The target is a DUF2958 domain-containing protein from Bacteroidales.

Target sequence: MITSELQKRLADYPLYSQDGKHKDALCIAVFYLGNIRWYIMEGQQEGNDFTLYGIVTGLQETEYGYQSVTEMESITYDASEYGLGTLRIEQDKDFKPCTLAEIEDAELQAFLSRLYDKD

Starting nanobody (VHH), numbered sequentially along the chain rather than by an antibody scheme: QLQLVESGGGLVQAGGSMRLSCAASRNIVAYDLGWHRQAPGKQRELVAKILFGHTVYADSVKGRFTISRDNTKNTVYLQMNSLKVEDTAVYYCAAVSLLTNGPYWGQGTQVTVSS

The two are predicted to dock like this:
Amino acid sequence: MITSELQKRLADYPLYSQDGKHKDALCIAVFYLGNIRWYIMEGQQEGNDFTLYGIVTGLQETEYGYQSVTEMESITYDASEYGLGTLRIEQDKDFKPCTLAEIEDAELQAFLSRLYDKD
Amino acid sequence: QLQLVESGGGLVQAGGSMRLSCAASRNIVAYDLGWHRQAPGKQRELVAKILFGHTVYADSVKGRFTISRDNTKNTVYLQMNSLKVEDTAVYYCAAVSLLTNGPYWGQGTQVTVSS
Repeated sequence: MITSELQKRLADYPLYSQDGKHKDALCIAVFYLGNIRWYIMEGQQEGNDFTLYGIVTGLQETEYGYQSVTEMESITYDASEYGLGTLRIEQDKDFKPCTLAEIEDAELQAFLSRLYDKD
Repeated sequence: QLQLVESGGGLVQAGGSMRLSCAASRNIVAYDLGWHRQAPGKQRELVAKILFGHTVYADSVKGRFTISRDNTKNTVYLQMNSLKVEDTAVYYCAAVSLLTNGPYWGQGTQVTVSS
């Protein structure tokens, strides 16, 4: 899950490094499983594991969270009866880093609006 | 916690059609969704399931039953055509999370097919 390239990118964005940037925080990587998305802004190695920080969409609620890479790698779903094999959380290899505000995900943009746009 | 409520069951003559609905209390996008049935004295069996637009059917219902879902209504459907007496059962909706443990089950709806 954590490639050498991704680890190099995250070296400049350790946990807490983008506190206060709100929508201007840079999204470094995207992971997915079906329609679920993990928008990752920060990460660092912690012991024998790696911790990511980001926003998850496509579940019941959109929220910020810390994610263990070991736990994410442990998520598997046997979809072989569908002819899809085993589903796993994978990285979007076509994603180019950009700010959270620039990401084309309506659920994400609605969440950021609710949290940061004053009404 | 996901809650599932089936509806649409009842009495129907053989050769007839019926549509079952399963309303979910929450967003169903990240679930493997299915219909199972249990006839008297038999074990519960898979009827149909759907994941990301892919479907699987039991051999006994292929060509007669269609599973579908409407994510905007958090509802999954089972369209049953060309019903046979052996389709008589309690039909259960099921959901298995891609991320967490499950499954979640509805309380069931009775389908009775008369000759």

Every structure and every effect on binding described here is computed, not measured.

The first mutant carries K49Y in CDR2, where the lysine lies against the target's E81 and Y82 and forms a salt bridge with E81. Predicted binding is far weaker than for the starting design, which remains the reference. The mutant cannot be placed on the target with confidence, probably because a bulky, neutral ring cannot pair with the glutamate as a flexible, positively charged side chain does.

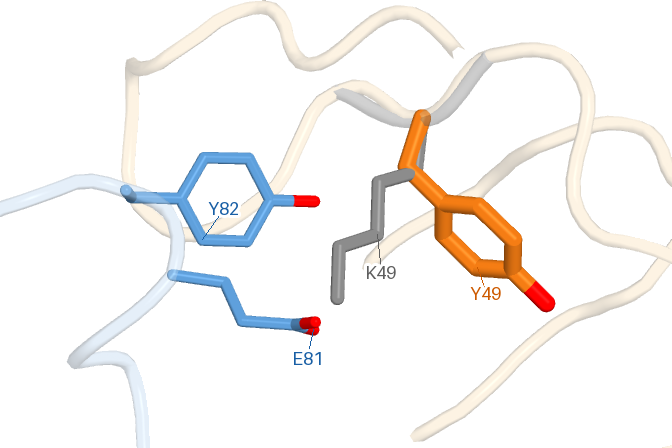
K49Y laid onto the reference pose, with the old side chain in gray, the new one in orange and the target's E81 and Y82 in blue. Each close-up shows one of several predicted models, with close polar atoms joined by dashes; the text counts only contacts that most of the models share.

The next mutant combines F52Y and T55V, both in CDR2. F52 rests on the target's loop residue G34, while T55 only grazes the target's Y82. The pair is predicted to improve binding, and this mutant becomes the reference. Y52 keeps the G34 contact, extends to the target's N35 and hydrogen-bonds to its backbone, whereas V55 is as peripheral as the threonine was. The added hydroxyl is a plausible source of the gain, since exposed loop backbone offers polar partners, but neither substitution is tested alone.

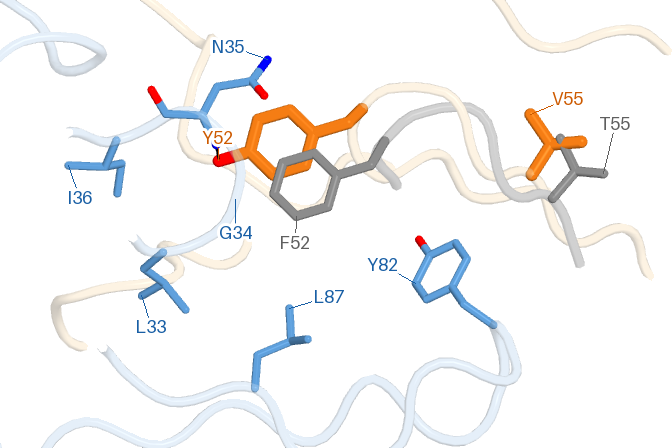
F52Y and T55V, with the target's G34, N35, I36 and Y82 among the residues drawn.

K49F and V56R together replace the lysine that pairs with the target's E81 and a valine that leans on the target's Y82. This mutant underperforms badly in silico, and no reliable complex emerges. Phenylalanine cannot form the salt bridge, and a positive charge at binder position 56 apparently does not compensate. The long arginine may also do harm of its own beside Y82.

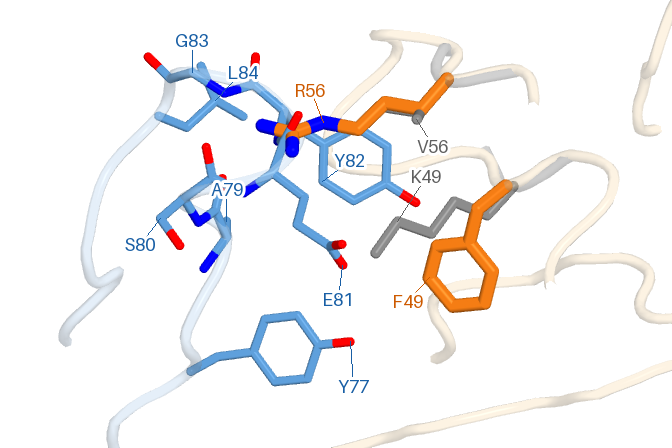
K49F and V56R laid onto the reference pose, near the target's Y77, E81, Y82 and L84.

N27T, at a CDR1 residue that contacts the target's Q60, is paired with K49V, at the lysine beside the target's E81 and Y82. The mutant is predicted to bind much worse, and its position on the target is uncertain. Valine is small, so the feature it shares with the aromatic replacements is the missing charge. That is the likeliest cause, although N27T may contribute.

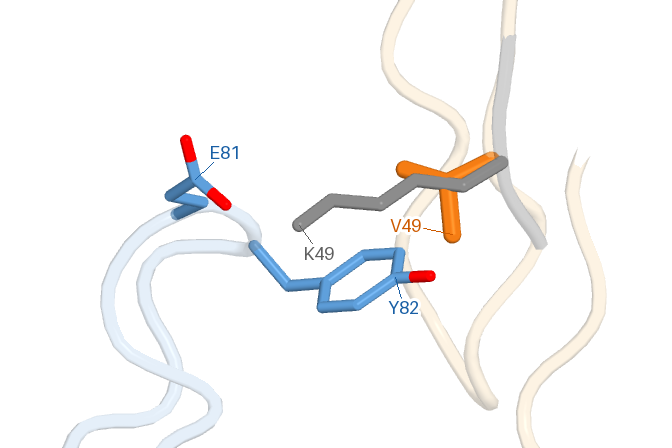
K49V superimposed on the reference pose beside the target's E81 and Y82.

Another mutant has N27S and S97L. N27 sits against the target's Q60, and S97 in CDR3 just brushes the target's Y77. Predicted binding is weaker. L97 finds the target's L59, but S27 has no lasting contact with the target. Serine may be too short to reach Q60, and the new hydrophobic contact may either fail to repay that loss or carry a cost in the shape of CDR3.

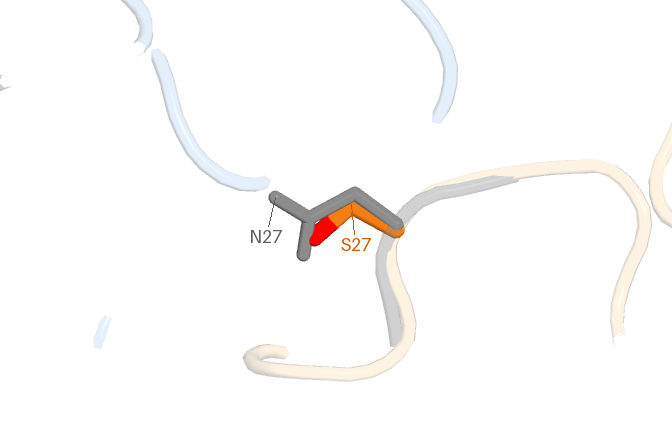
N27S, with the reference binder laid onto the mutant's pose and no target residue near enough to draw.

H54W changes a CDR2 histidine that nestles against the target's Y82 and L84. On its own, this substitution is predicted to impair binding severely. No trustworthy pose remains to inspect. Tryptophan might seem a natural partner for a tyrosine and a leucine, but the site may lack room for its fused rings, or may depend on the histidine's polarity.

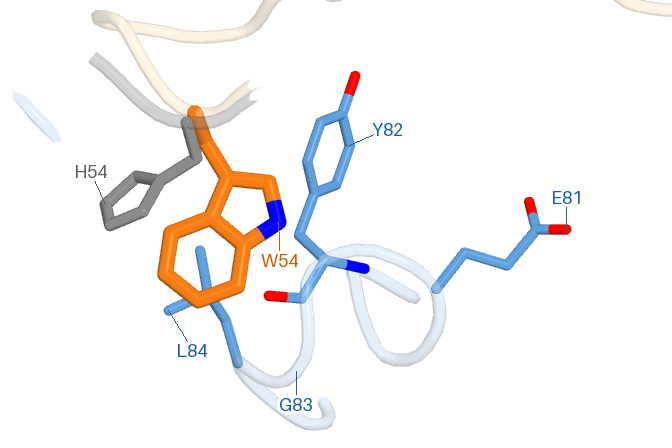
H54W laid onto the reference pose, with the target's E81, Y82, G83 and L84.

L51I and H54Q alter two binder residues that both touch the target's Y82, with the histidine also reaching L84. The result is far weaker predicted binding, with no well-defined complex. Glutamine keeps some polarity but gives up the flat ring, and isoleucine moves the branch point next to the backbone. Either could spoil the fit around Y82. Taken with H54W, this hints that position 54 prefers a compact ring.

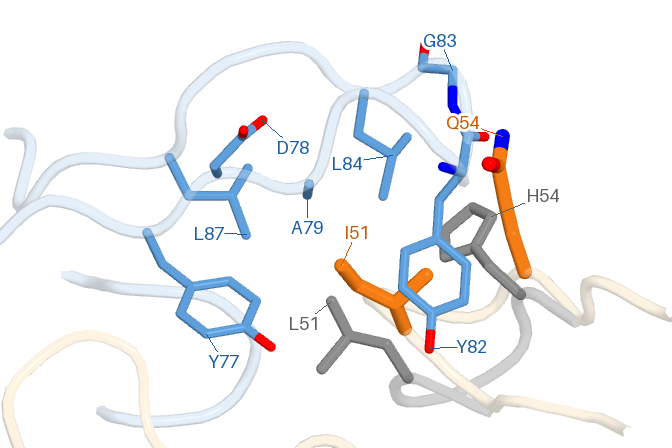
L51I and H54Q on the reference pose, near the target's Y77, Y82, L84 and L87.

In CDR3, L99K replaces a leucine that sits among the target's I36, W38, L59 and I75. The mutant underperforms by a wide margin in silico and has no dependable binding mode. Those target residues form a hydrophobic patch, so a lysine would presumably have to shed water from its charged tip without gaining a countercharge.

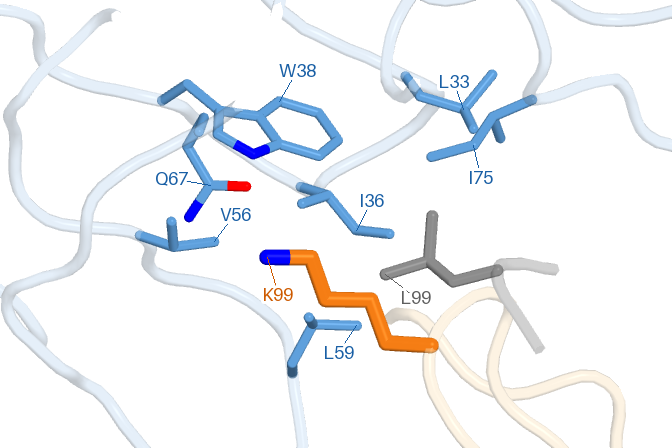
L99K and nearby target residues, including I36, W38, L59 and I75.

I50M comes together with S97F. The binder's I50 hydrogen-bonds through its backbone to the target's Y82, and S97 makes only glancing contact with the target's Y77. This combination is predicted to bind far worse, leaving no convincing pose. Methionine retains the same backbone groups, so the contacts do not explain the result directly. A shift in CDR2 or crowding by the phenyl ring are both possible.

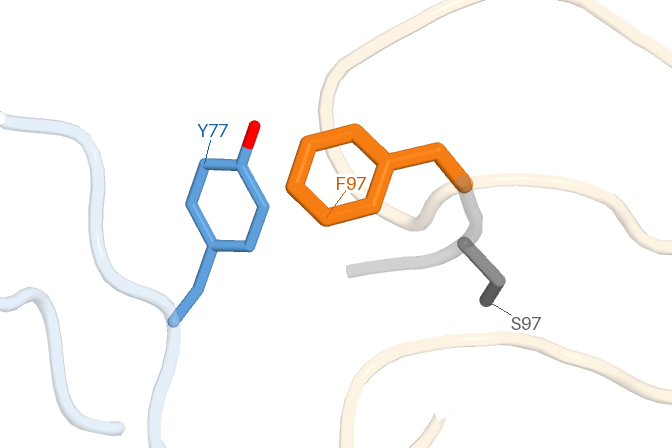
S97F beside the target's Y77.

V29S and L98H change a CDR1 valine that skims the target's G58 and a CDR3 leucine that lies on the target's L33 and Y77. Together they are predicted to impair binding greatly, and the complex is no longer modelled with confidence. Suspicion falls mainly on the histidine, which brings a polar ring into a largely hydrophobic contact, but its effect cannot be separated from that of V29S.

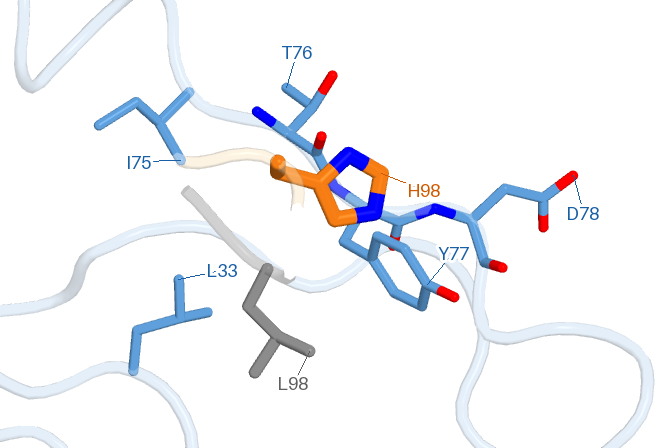
L98H laid onto the reference pose, with the target's L33 and the stretch from I75 to D78.

Y52K replaces the binder tyrosine that covers the target's G34 and N35 and hydrogen-bonds to the N35 backbone. Predicted binding is much weaker, with no clear placement on the target. A glycine leaves the loop backbone open to a flat ring such as phenylalanine or tyrosine. Lysine probably both forfeits that packing and introduces a charge that the loop does not accommodate.

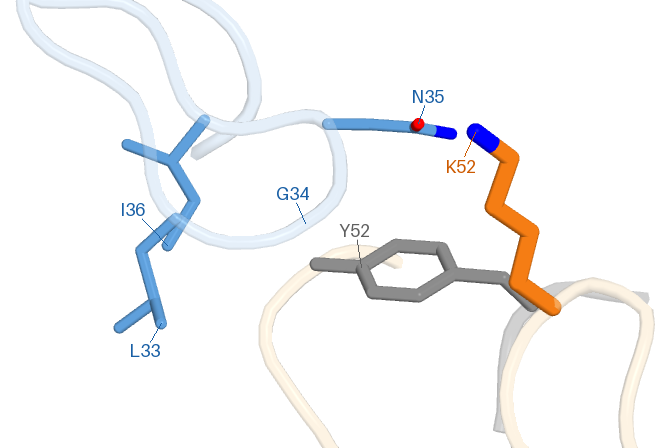
Y52K superimposed on the reference pose next to the target's L33, G34, N35 and I36.

V29Y enlarges the binder residue at the edge of the target's G58, while K49T shortens the partner of the target's E81. In silico, the mutant underperforms heavily and yields no reliable pose. Loss of the salt bridge would account for this, as with the other replacements of K49, so little can be concluded about tyrosine at position 29.

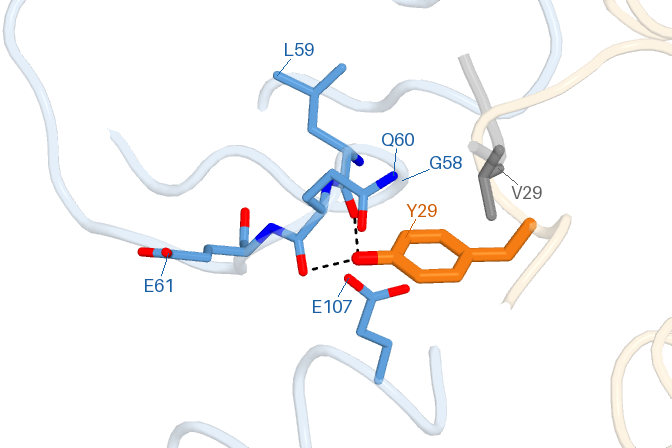
V29Y with the target's G58, L59, Q60, E61 and E107.

L98I swaps the CDR3 leucine on the target's L33 and Y77 for its isomer. This mutant outperforms the reference in silico and takes its place. I98 touches the same target residues, and over in CDR1 the binder's N27 gains a backbone hydrogen bond to the target's Q60. Isoleucine stays hydrophobic but branches closer to the main chain, which may steady CDR3 or subtly adjust how the nanobody sits.

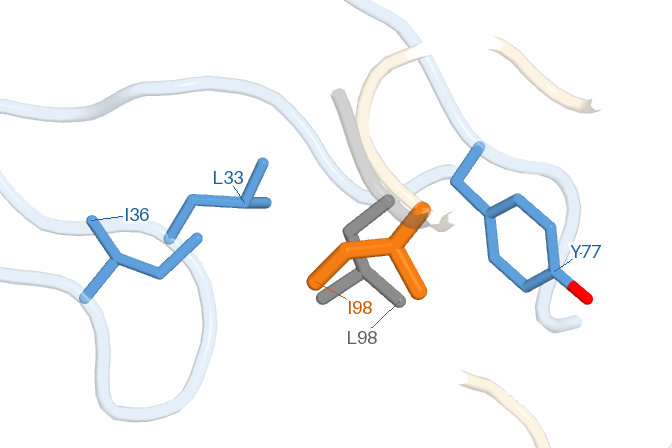
L98I with the target's L33, I36 and Y77.

V29D is combined with P103L. V29 lightly touches the target's G58, and P103 in CDR3 makes no persistent contact with the target. The mutant is predicted to bind better, so both substitutions pass into the reference. D29 still only skims G58, and L103 remains off the interface. Meanwhile, the binder's N27 loses a hydrogen bond to the backbone of the target's L59, and the binder's N101 stops packing against the target's Y77. The contacts do not explain this gain, and neither substitution can be credited individually.

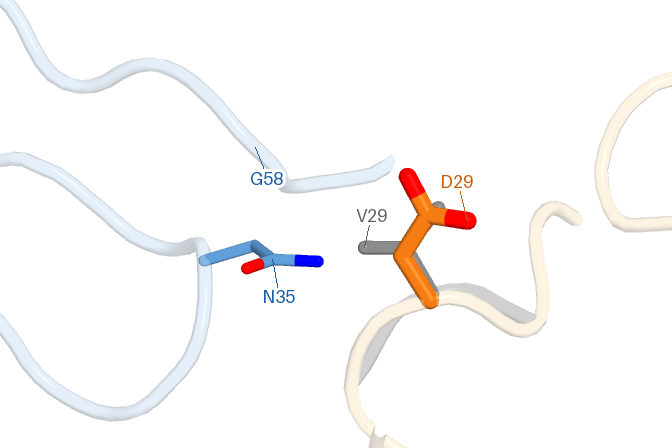
V29D with the target's N35 and G58.

K49V is now tried with N101S. The lysine pairs with the target's E81 and lies against Y82, while N101 in CDR3 hydrogen-bonds to the backbone of the target's T76. Predicted binding is far weaker, and the pose becomes uncertain. Serine may fall short of T76, but the simplest reading is that the improved reference still depends on its salt bridge.

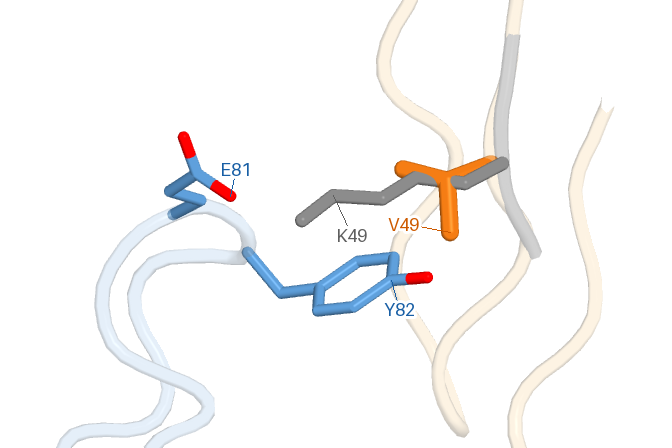
K49V laid onto the reference pose, with the target's E81 and Y82.

A30F and Y52A add a ring in CDR1 and remove one from CDR2. In the reference, A30 touches the target's I36, and Y52 lies over the target's G34 and N35. The mutant is predicted to bind worse. F30 contacts the target's I36 and L59, and the binder's R26 settles against the target's Q60, but A52 no longer holds on to the loop. The added CDR1 packing may offset only part of the lost ring. Because a pose survives here, the lysine in Y52K may have done harm beyond removing the tyrosine, though A30F clouds that comparison.

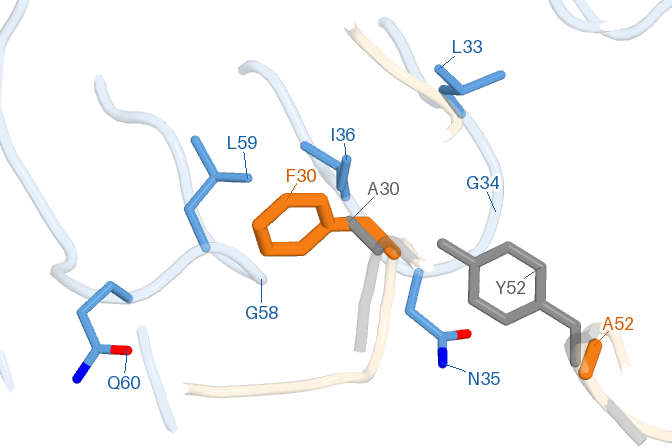
A30F and Y52A, with target residues including G34, N35, I36, L59 and Q60.

D29A removes the carboxylate from the binder residue that grazes the target's G58. Predicted binding is essentially unchanged, and the reference keeps D29. Alanine makes the same marginal contact, which suggests that the negative charge here contributes little.

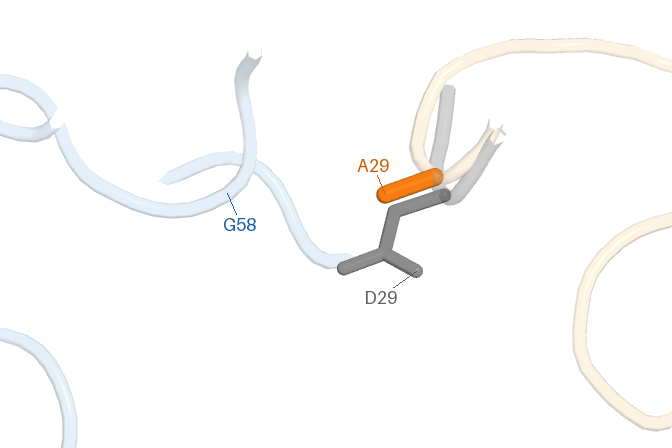
D29A beside the target's G58.

The best design overall is the reference carrying V29D, F52Y, T55V, L98I and P103L. It is predicted to bind far better than the starting nanobody, and its interface is modelled with confidence.

Final sequence: QLQLVESGGGLVQAGGSMRLSCAASRNIDAYDLGWHRQAPGKQRELVAKILYGHVVYADSVKGRFTISRDNTKNTVYLQMNSLKVEDTAVYYCAAVSILTNGLYWGQGTQVTVSS

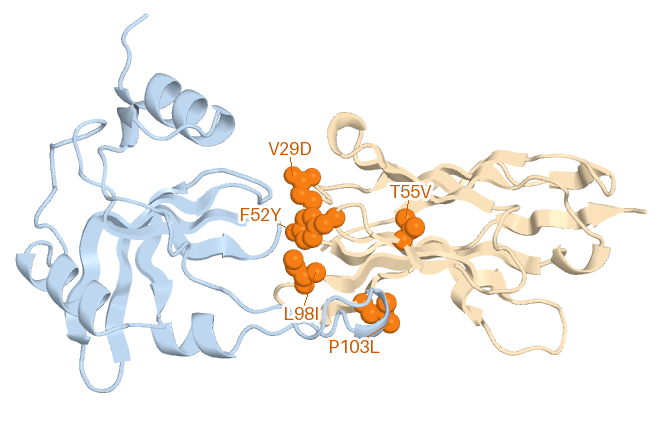
The whole final complex, with the target in pale blue, the binder in pale orange and the side chains that differ from the start as orange spheres.

Against this target, the predictions favor a binder that fits closely around the target's helical residues E81 and Y82. Binder position 49 calls for lysine, most likely for its salt bridge to E81, and every mutant lacking it is predicted to bind far worse. The target's Y82 is surrounded by the binder's K49, L51, H54 and V56, with hydrogen bonds from D32 and the I50 backbone. The binder's D32 and V96 also engage the target's Y77, although neither is tested by substitution. Histidine is the preferred residue among those tried at position 54.

Elsewhere, the predictions favor an aromatic ring at binder position 52, tyrosine in the best design, over the target's G34 and N35. CDR3 does best with aliphatic side chains: isoleucine at 98 against the target's L33 and Y77, and leucine at 99 on the patch formed by the target's I36, L59 and I75. Asparagine at binder position 27 seems worth keeping for its contact with the target's Q60, while position 29 accepts aspartate or alanine about equally. The clearest things to avoid are a neutral residue at 49, tryptophan at 54 and lysine at 52 or 99. Paired substitutions also argue, less firmly, against alanine at 52, bulky residues at 97 and histidine at 98.